# Interface substitutions in a minibinder against a clostridial PIN domain protein

A lysine stood out in the binding site on the target, a PIN domain-containing protein from Clostridia. Projecting from a helix, it offered both a positive charge and a long hydrocarbon stem to a 73-residue minibinder. All structures and effects described here came from computational prediction, and none was confirmed by experiment.

Target sequence: MGVKEYLLDSNIIIKLWKSHPDILDKIDATTGIDYKISKDIAGELSVKEYKDLNGVAVLSDKFLKLINHIIEIDNNISEEELESMAIVKREQRKNIYYISENKLSANDFKLIALCKRFNNYTLVTEDKKIYNSGLLILGESRVLNLKEFLAEINEILGKDE

Starting binder sequence: GMTKEEKIEQLKKQMKDDVMFIQNSLKLFLLHDADKEVSKEEKKYYYKIFKNNMKYYSKEYKKHKKELIEVLK

A model of the two together, with the target as the first chain:
Amino acid sequence: MGVKEYLLDSNIIIKLWKSHPDILDKIDATTGIDYKISKDIAGELSVKEYKDLNGVAVLSDKFLKLINHIIEIDNNISEEELESMAIVKREQRKNIYYISENKLSANDFKLIALCKRFNNYTLVTEDKKIYNSGLLILGESRVLNLKEFLAEINEILGKDE
Amino acid sequence: GMTKEEKIEQLKKQMKDDVMFIQNSLKLFLLHDADKEVSKEEKKYYYKIFKNNMKYYSKEYKKHKKELIEVLK
């Protein structure tokens, strides 16, 4: 079955947890859409969401829910994939990627590359460089900022009673 | 039988172990994913093991947390 997948960066996750705490659970319960995070984001959040409370090791329930949403395939960008994106210039020694005037780290570029690999992925980011680079590589309909993402999700949730 | 205090300490240790295994599984997974000498087939296999371990230890953590709350009542 076709599922529309939203690839969320860590800033988006954190902002959603703060401002719209139920929205990820609602997406998870909705047929036809889902969300994903990268392995790197999962690693980052596993540290941020850990606390030692009087000798009790606590890892937040909201982080534990993300485990089922970690992308399961190899995140490495093949030379064939890189060649398919002629607009992208790689600086091999520093592992840096240039898309027009946008300079991206390898981890930032991987988000765009994953969405290029999977036609049903939509990238969600507040980072201007990632957003603008994604528009150039993926096209306008495949990249959303937080406001655009919330508007799209709220419309879908309002129809899916 | 175990005393209440002994059960509490056992559950605290079990929860610490559950969290440690979750965090270590993520760390090992990231290391394997970054290793150029690991084949694509091997990475797929390690991802499957990672997913199963994360699911298992997340369930164990929730189970032990629930038991600890009950013992503390």

The binder engaged the target through two helices. Helix 1 ran from target V56, past A42, to that lysine, K39. Helix 2 ran back along target I70, I67 and L64 toward D61. Each variant was compared with the baseline, meaning the best design up to that point, and its substitutions were carried forward only if it became the new baseline.

## The contact faces of the two helices

Under the L26F variant, in helix 1, the predicted interaction with the target was strongly disfavoured. Binder L26 had rested against target A42, whereas the phenylalanine variant could not be placed reliably on the target. A rigid ring may have been too bulky for a position so close to the target helix.

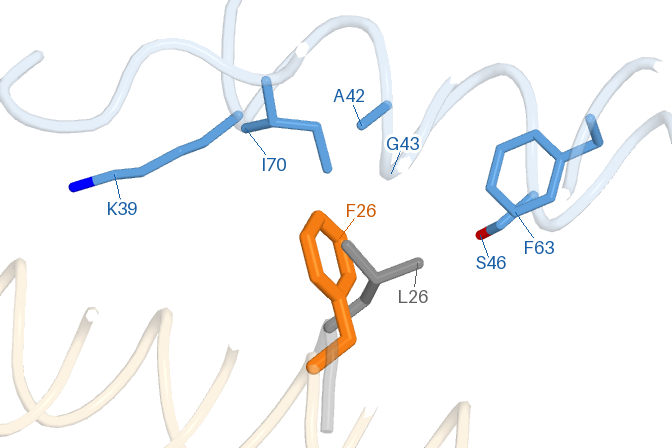
Binder L26F near target A42, G43 and F63, with the old side chain in gray, the new one in orange and target residues in blue. Throughout, dashed lines are the polar contacts of just the one model drawn; the text goes by what most predictions agree on, which may be fewer bonds.

Together, K12E in helix 1 and Y47E in helix 2 were expected to weaken the complex greatly. Binder K12 had touched target V56, while Y47 had lain against target K39, I71 and E72 and hydrogen bonded to the backbone of I70 and E72. No dependable binding mode remained. Exchanging a well-packed ring for an acid near target E72 was a plausible cause, although the two substitutions were not separated.

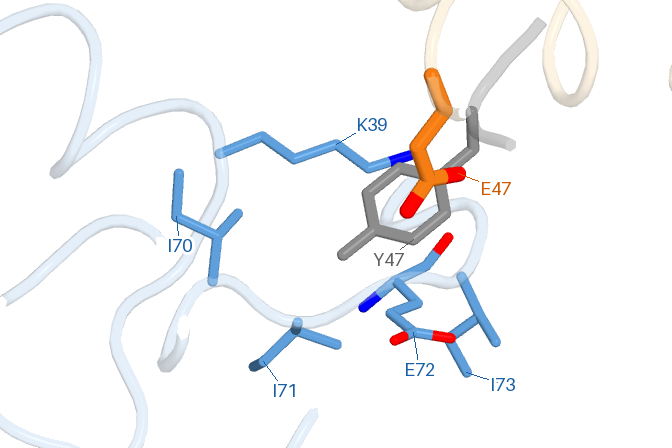
Binder Y47E beside target K39 and the segment from I70 to I73.

Predicted affinity after Y61F, in helix 2, was reduced. Binder Y61 had contacted target L64 and hydrogen bonded to the backbone of L59, and with phenylalanine the placement of the binder became uncertain. Because only a hydroxyl was removed, the result suggested that this hydrogen bond helped to hold the helix in position.

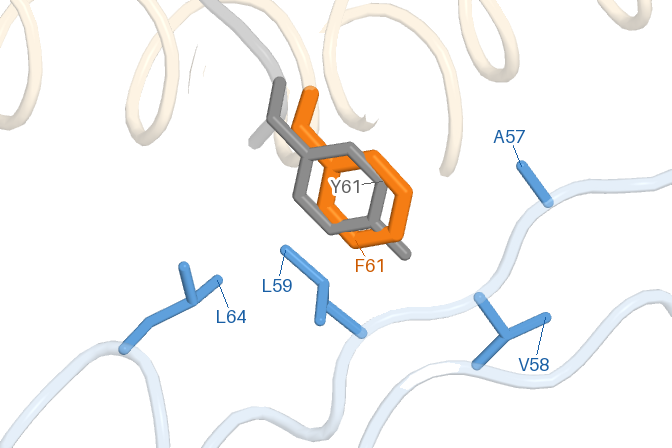
Binder Y61F with target A57, V58, L59 and L64.

Carrying Q23S in helix 1, the design was predicted to be a weaker binder than the baseline. The glutamine had formed a hydrogen bond to the backbone of target S46, and the serine variant gave no trustworthy complex. Serine can also donate a hydrogen bond, but it was probably too short to span the same gap.

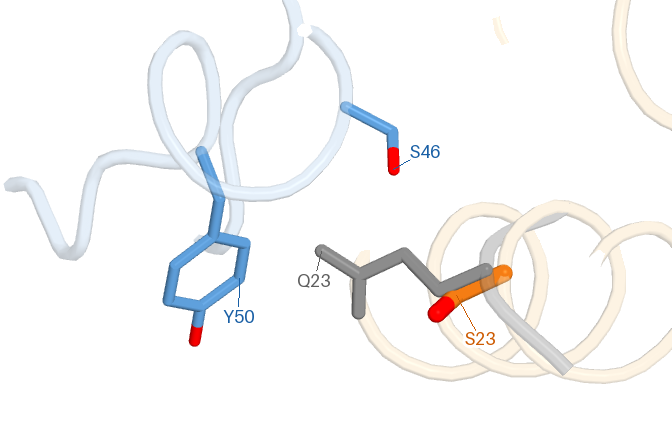
Binder Q23S with target S46 and Y50.

With D33G engineered into the end of helix 1, the binder was modelled as a tighter partner and became the new baseline. Binder D33 had formed a salt bridge with target K39 but had also sat near the like charge of target D74. Glycine only grazed target K39 and N76, so relief of repulsion may have outweighed the lost salt bridge.

Nearby contacts also shifted. Binder F29 replaced F50 against target I70, binder K51 took over from Y47 in hydrogen bonding to the I70 backbone, and Y47 exchanged target I71 for I73.

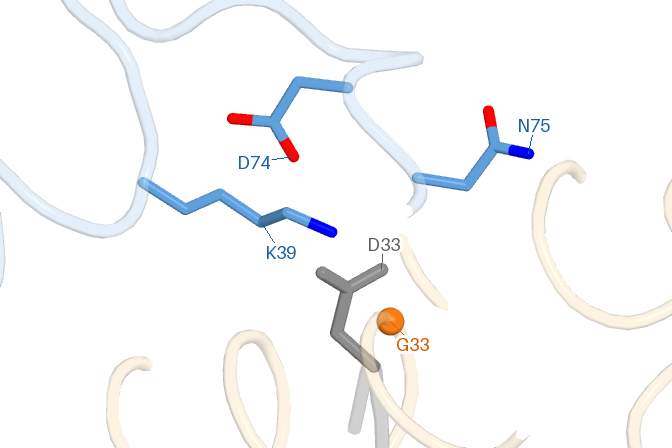
Binder D33G with target K39, D74 and N75.

## The surface between target K39 and L64

Under the L26Y variant, binding was predicted to be heavily disfavoured. The leucine contact with target A42 gave way to a complex with no well-defined arrangement. Tyrosine thus behaved as phenylalanine had, supporting the inference that this part of helix 1 lacked room for an aromatic ring.

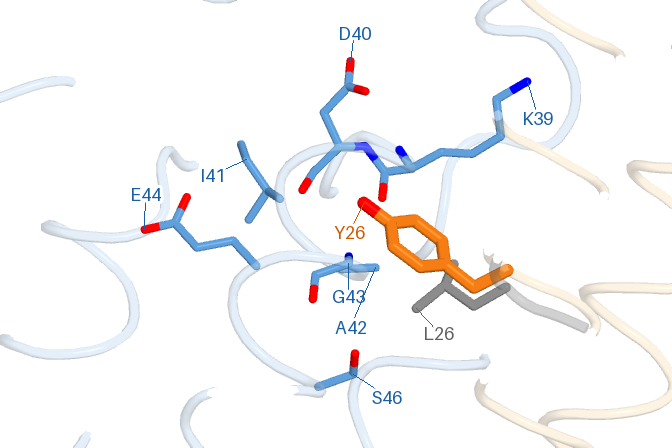
Binder L26Y, laid onto the earlier design's pose, beside target K39, A42, G43 and S46.

The pairing of I22Q in helix 1 with K62H in helix 2 was expected to weaken the complex severely. Binder I22 had leaned on target L59 and binder K62 on target L64, but the variant could not be positioned with confidence. A polar amide would suit a leucine surface poorly, and histidine lacks the flexible stem of lysine, so either substitution could have been responsible.

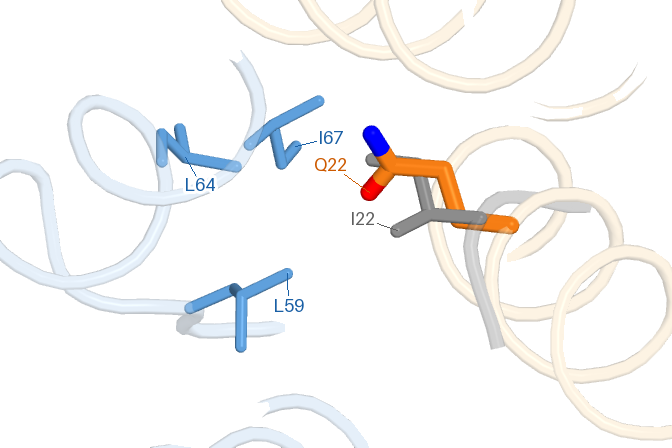
Binder I22Q, superimposed on the earlier design's pose, with target L59, L64 and I67.

Computed affinity after F29M and G33L, both toward the end of helix 1, was essentially unchanged, and the pair was not kept. Methionine retained the phenylalanine's contact with target K39 but not that with I70, while leucine reached target D74. Binder K12 gained a hydrogen bond to the target N54 backbone, Y47 returned from target I73 to I70 and I71, and binder K51 lost its contacts with I70 and E72. These gains and losses may have cancelled. Like glycine, leucine placed no negative charge beside D74.

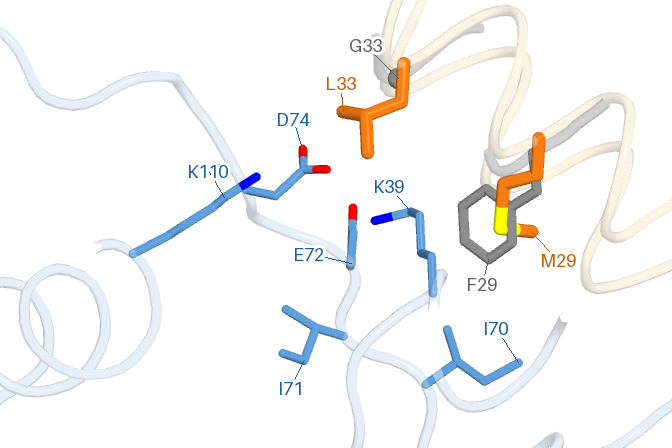
Binder F29M and G33L with target K39, I70, E72 and D74.

## Helix 2 opposite target D61

Carrying K65R in helix 2, the design was predicted to bind more strongly than the baseline, which it replaced. Both lysine and arginine formed a salt bridge with target D61, so the contacts alone did not explain the gain. The broad guanidinium group of arginine may have met the carboxylate with better geometry.

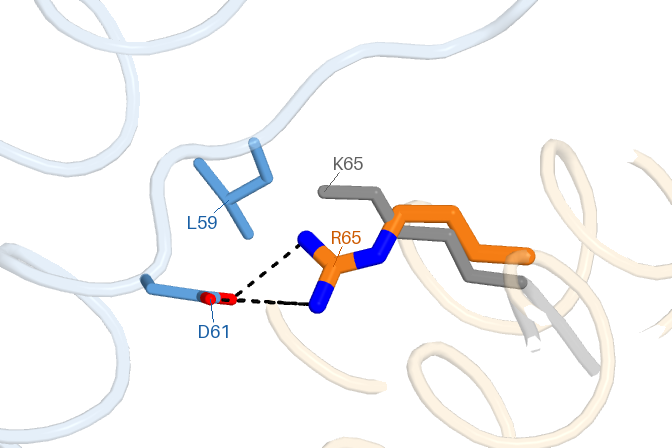
Binder K65R with target L59 and D61.

With Y61W and K62R built into the same helix, the binder was modelled as a looser partner. In the baseline, binder Y61 hydrogen bonded to the backbone of target A57 and L59. Tryptophan kept the A57 bond and the L64 contact and also touched V58, but lost the bond to L59.

Binder R62 stayed against target L64 and paired with D61, while R65 lost its own salt bridge to that residue and K51 its bond to the target I70 backbone. The arginines may have competed for one carboxylate, though that cost could not be separated from the effect of the tryptophan.

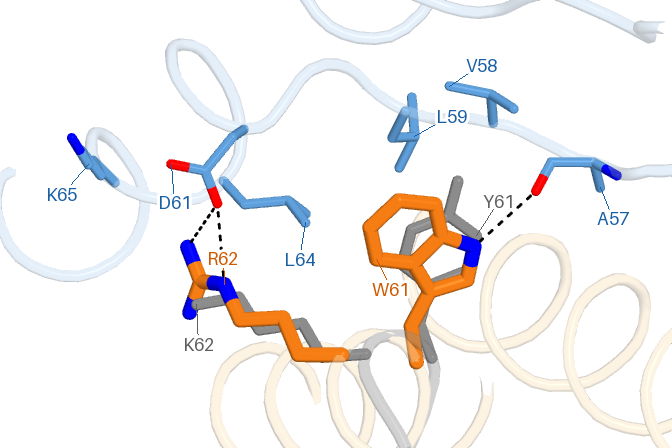
Binder Y61W and K62R with target A57, V58, L59, D61 and L64.

## Around target K39 and the neighbouring loop

Under the L30F variant, in helix 1, the predicted interaction was largely unaffected, and the baseline stood. Leucine had touched target K39 and D40, whereas phenylalanine touched only K39. Position 30 therefore appeared to accept a ring more readily than position 26, one helical turn away, without benefiting from it.

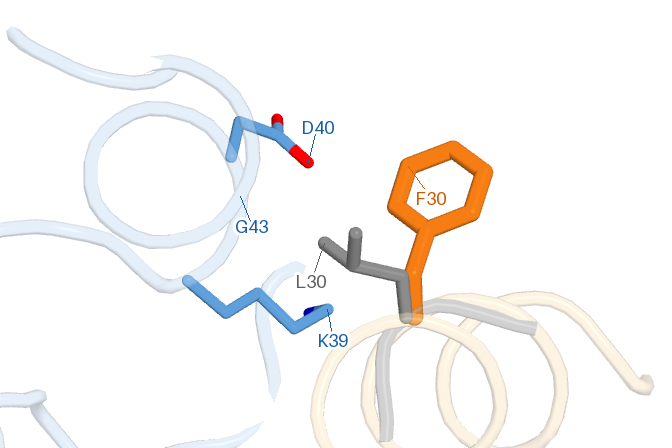
Binder L30F with target K39, D40 and G43.

The combination of L30I in helix 1 and S58A in helix 2 was expected to strengthen the complex, and both were carried forward. Isoleucine kept the contact with target K39 and gave up D40. Alanine, like serine before it, lay at the very edge of contact with target L64 and I67. These contacts did not account for the improvement. Alanine favours helices and might have steadied helix 2, but neither substitution was tested alone.

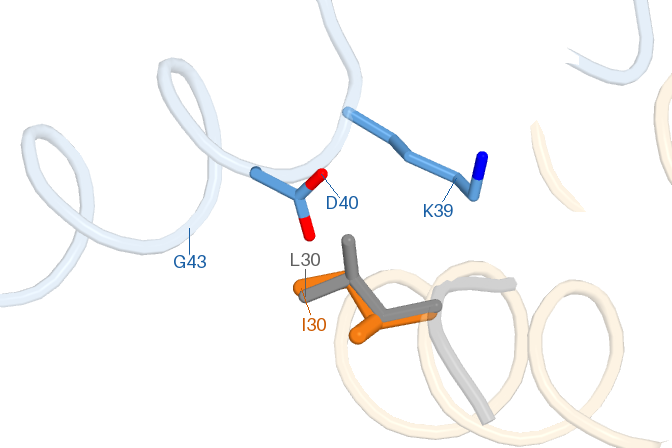
Binder L30I with target K39, D40 and G43.

Predicted affinity after L26Q in helix 1 and R65Y in helix 2 was sharply reduced. Binder L26 had covered target A42 and G43, and R65 had paired with target D61. The variant had no credible bound arrangement. It both placed a polar group at a close nonpolar contact and removed the charge needed for a salt bridge, and the share of each was unknown.

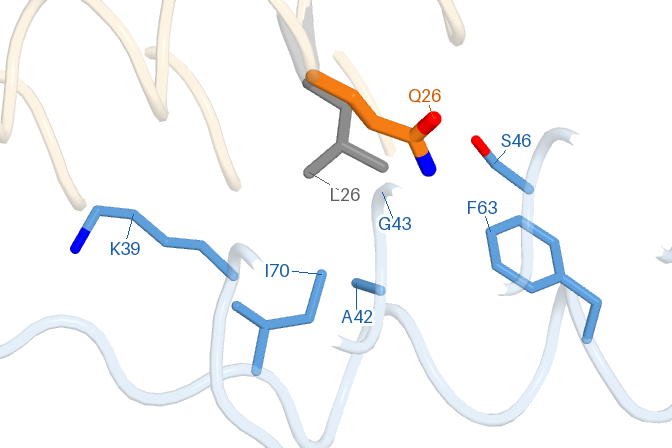
Binder L26Q, overlaid on the earlier design's pose, with target A42, G43, F63 and I70.

Carrying F29Y in helix 1, the design was predicted to bind much as the baseline did, and the substitution was not retained. Tyrosine preserved the ring's contacts with target K39 and I70 and added a hydrogen bond to the backbone of I71. That bond may only have repaid the cost of taking the hydroxyl out of water.

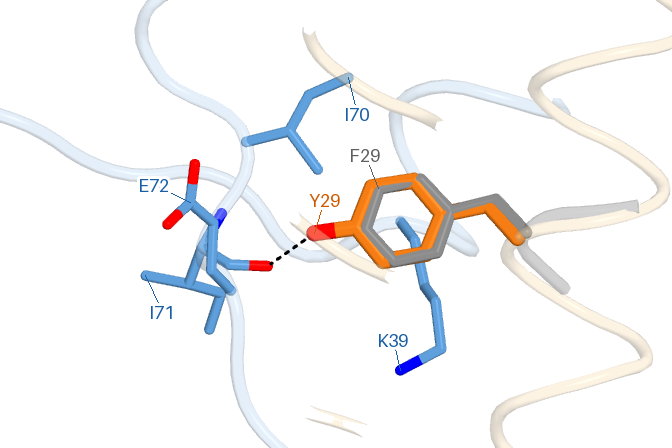
Binder F29Y with target K39, I70, I71 and E72.

When L26I and F29M were engineered into helix 1, the binder was computed to be a tighter partner and became the baseline. Isoleucine remained on target A42 but left G43, methionine held the contacts with target K39 and I70, and binder K12 gained a contact with target G55. Such small shifts offered no clear explanation, although the two aliphatic side chains may have fitted the surface better. F29M had appeared earlier with a different partner and baseline, so the gain could not be assigned to L26I alone.

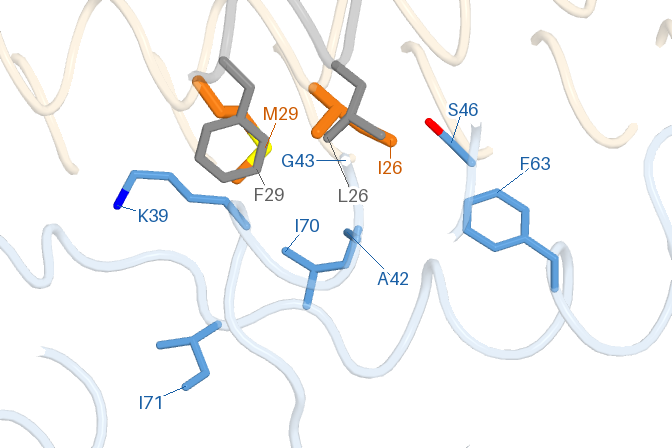
Binder L26I and F29M with target K39, A42, G43 and I70.

Under the variant combining K36D, in the loop between the helices, with K40E in helix 2, the predicted interaction was about the same, and the baseline was kept. Binder K36 had been close to the like charge of target K94, whereas D36 made no consistent contact. Binder E40 hydrogen bonded to target N75, where K40 had had no steady partner.

Binder K44 also met target I73, and Y47 moved from target I73 and D74 to I70, while binder G33 lost a backbone hydrogen bond to target N76. The pair seemed to redistribute contacts at the rim without net benefit.

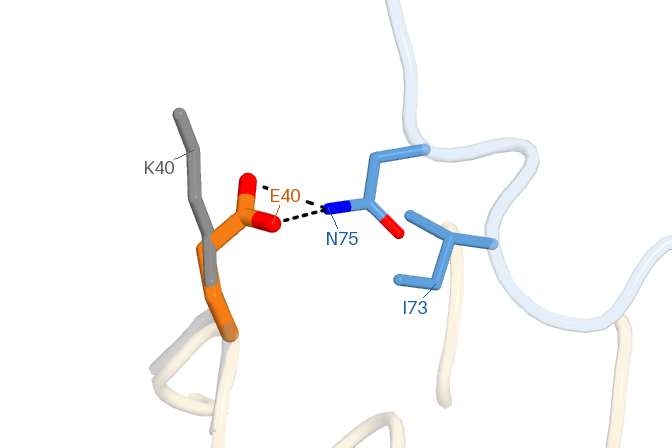
Binder K40E with target I73 and N75.

## The interface as a whole

The best design carried L26I, F29M, L30I, D33G, S58A and K65R. Its complex was modelled with confidence, and it was predicted to be far better than the starting design.

Final binder sequence: GMTKEEKIEQLKKQMKDDVMFIQNSIKLMILHGADKEVSKEEKKYYYKIFKNNMKYYAKEYKKHRKELIEVLK

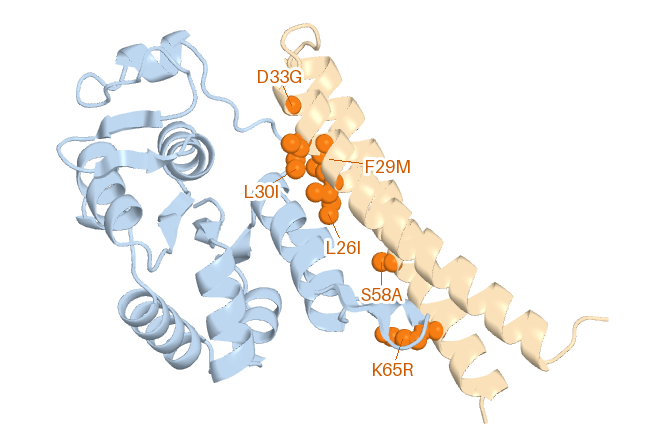
The whole final complex, with the target in pale blue, the binder in pale orange and side chains that differ from the start as orange spheres.

On helix 1, the predictions favoured an aliphatic face, with binder I22 against target L59, I26 against A42, and M29 and I30 against K39. Position 26 did best with leucine or isoleucine, whereas positions 29 and 30 also tolerated aromatic rings. Position 33, near target D74, was better served by an uncharged residue such as glycine, even at the price of a salt bridge.

The predictions also favoured side chains able to hydrogen bond to the target backbone, notably glutamine at binder position 23 and tyrosine at 61. Arginine was preferred at 65, opposite target D61. Binder Y47 remained against target K39 and the loop around E72, although its importance was probed only in a double substitution.

The changes to avoid were aromatic rings at binder position 26, a shortened side chain at 23 and loss of the hydroxyl at 61. Paired substitutions argued more tentatively against polar residues at 22 or 26, acids at 12 or 47, and tryptophan at 61 together with a second arginine near target D61. An added hydrogen bond at the rim was not in itself enough to improve predicted binding.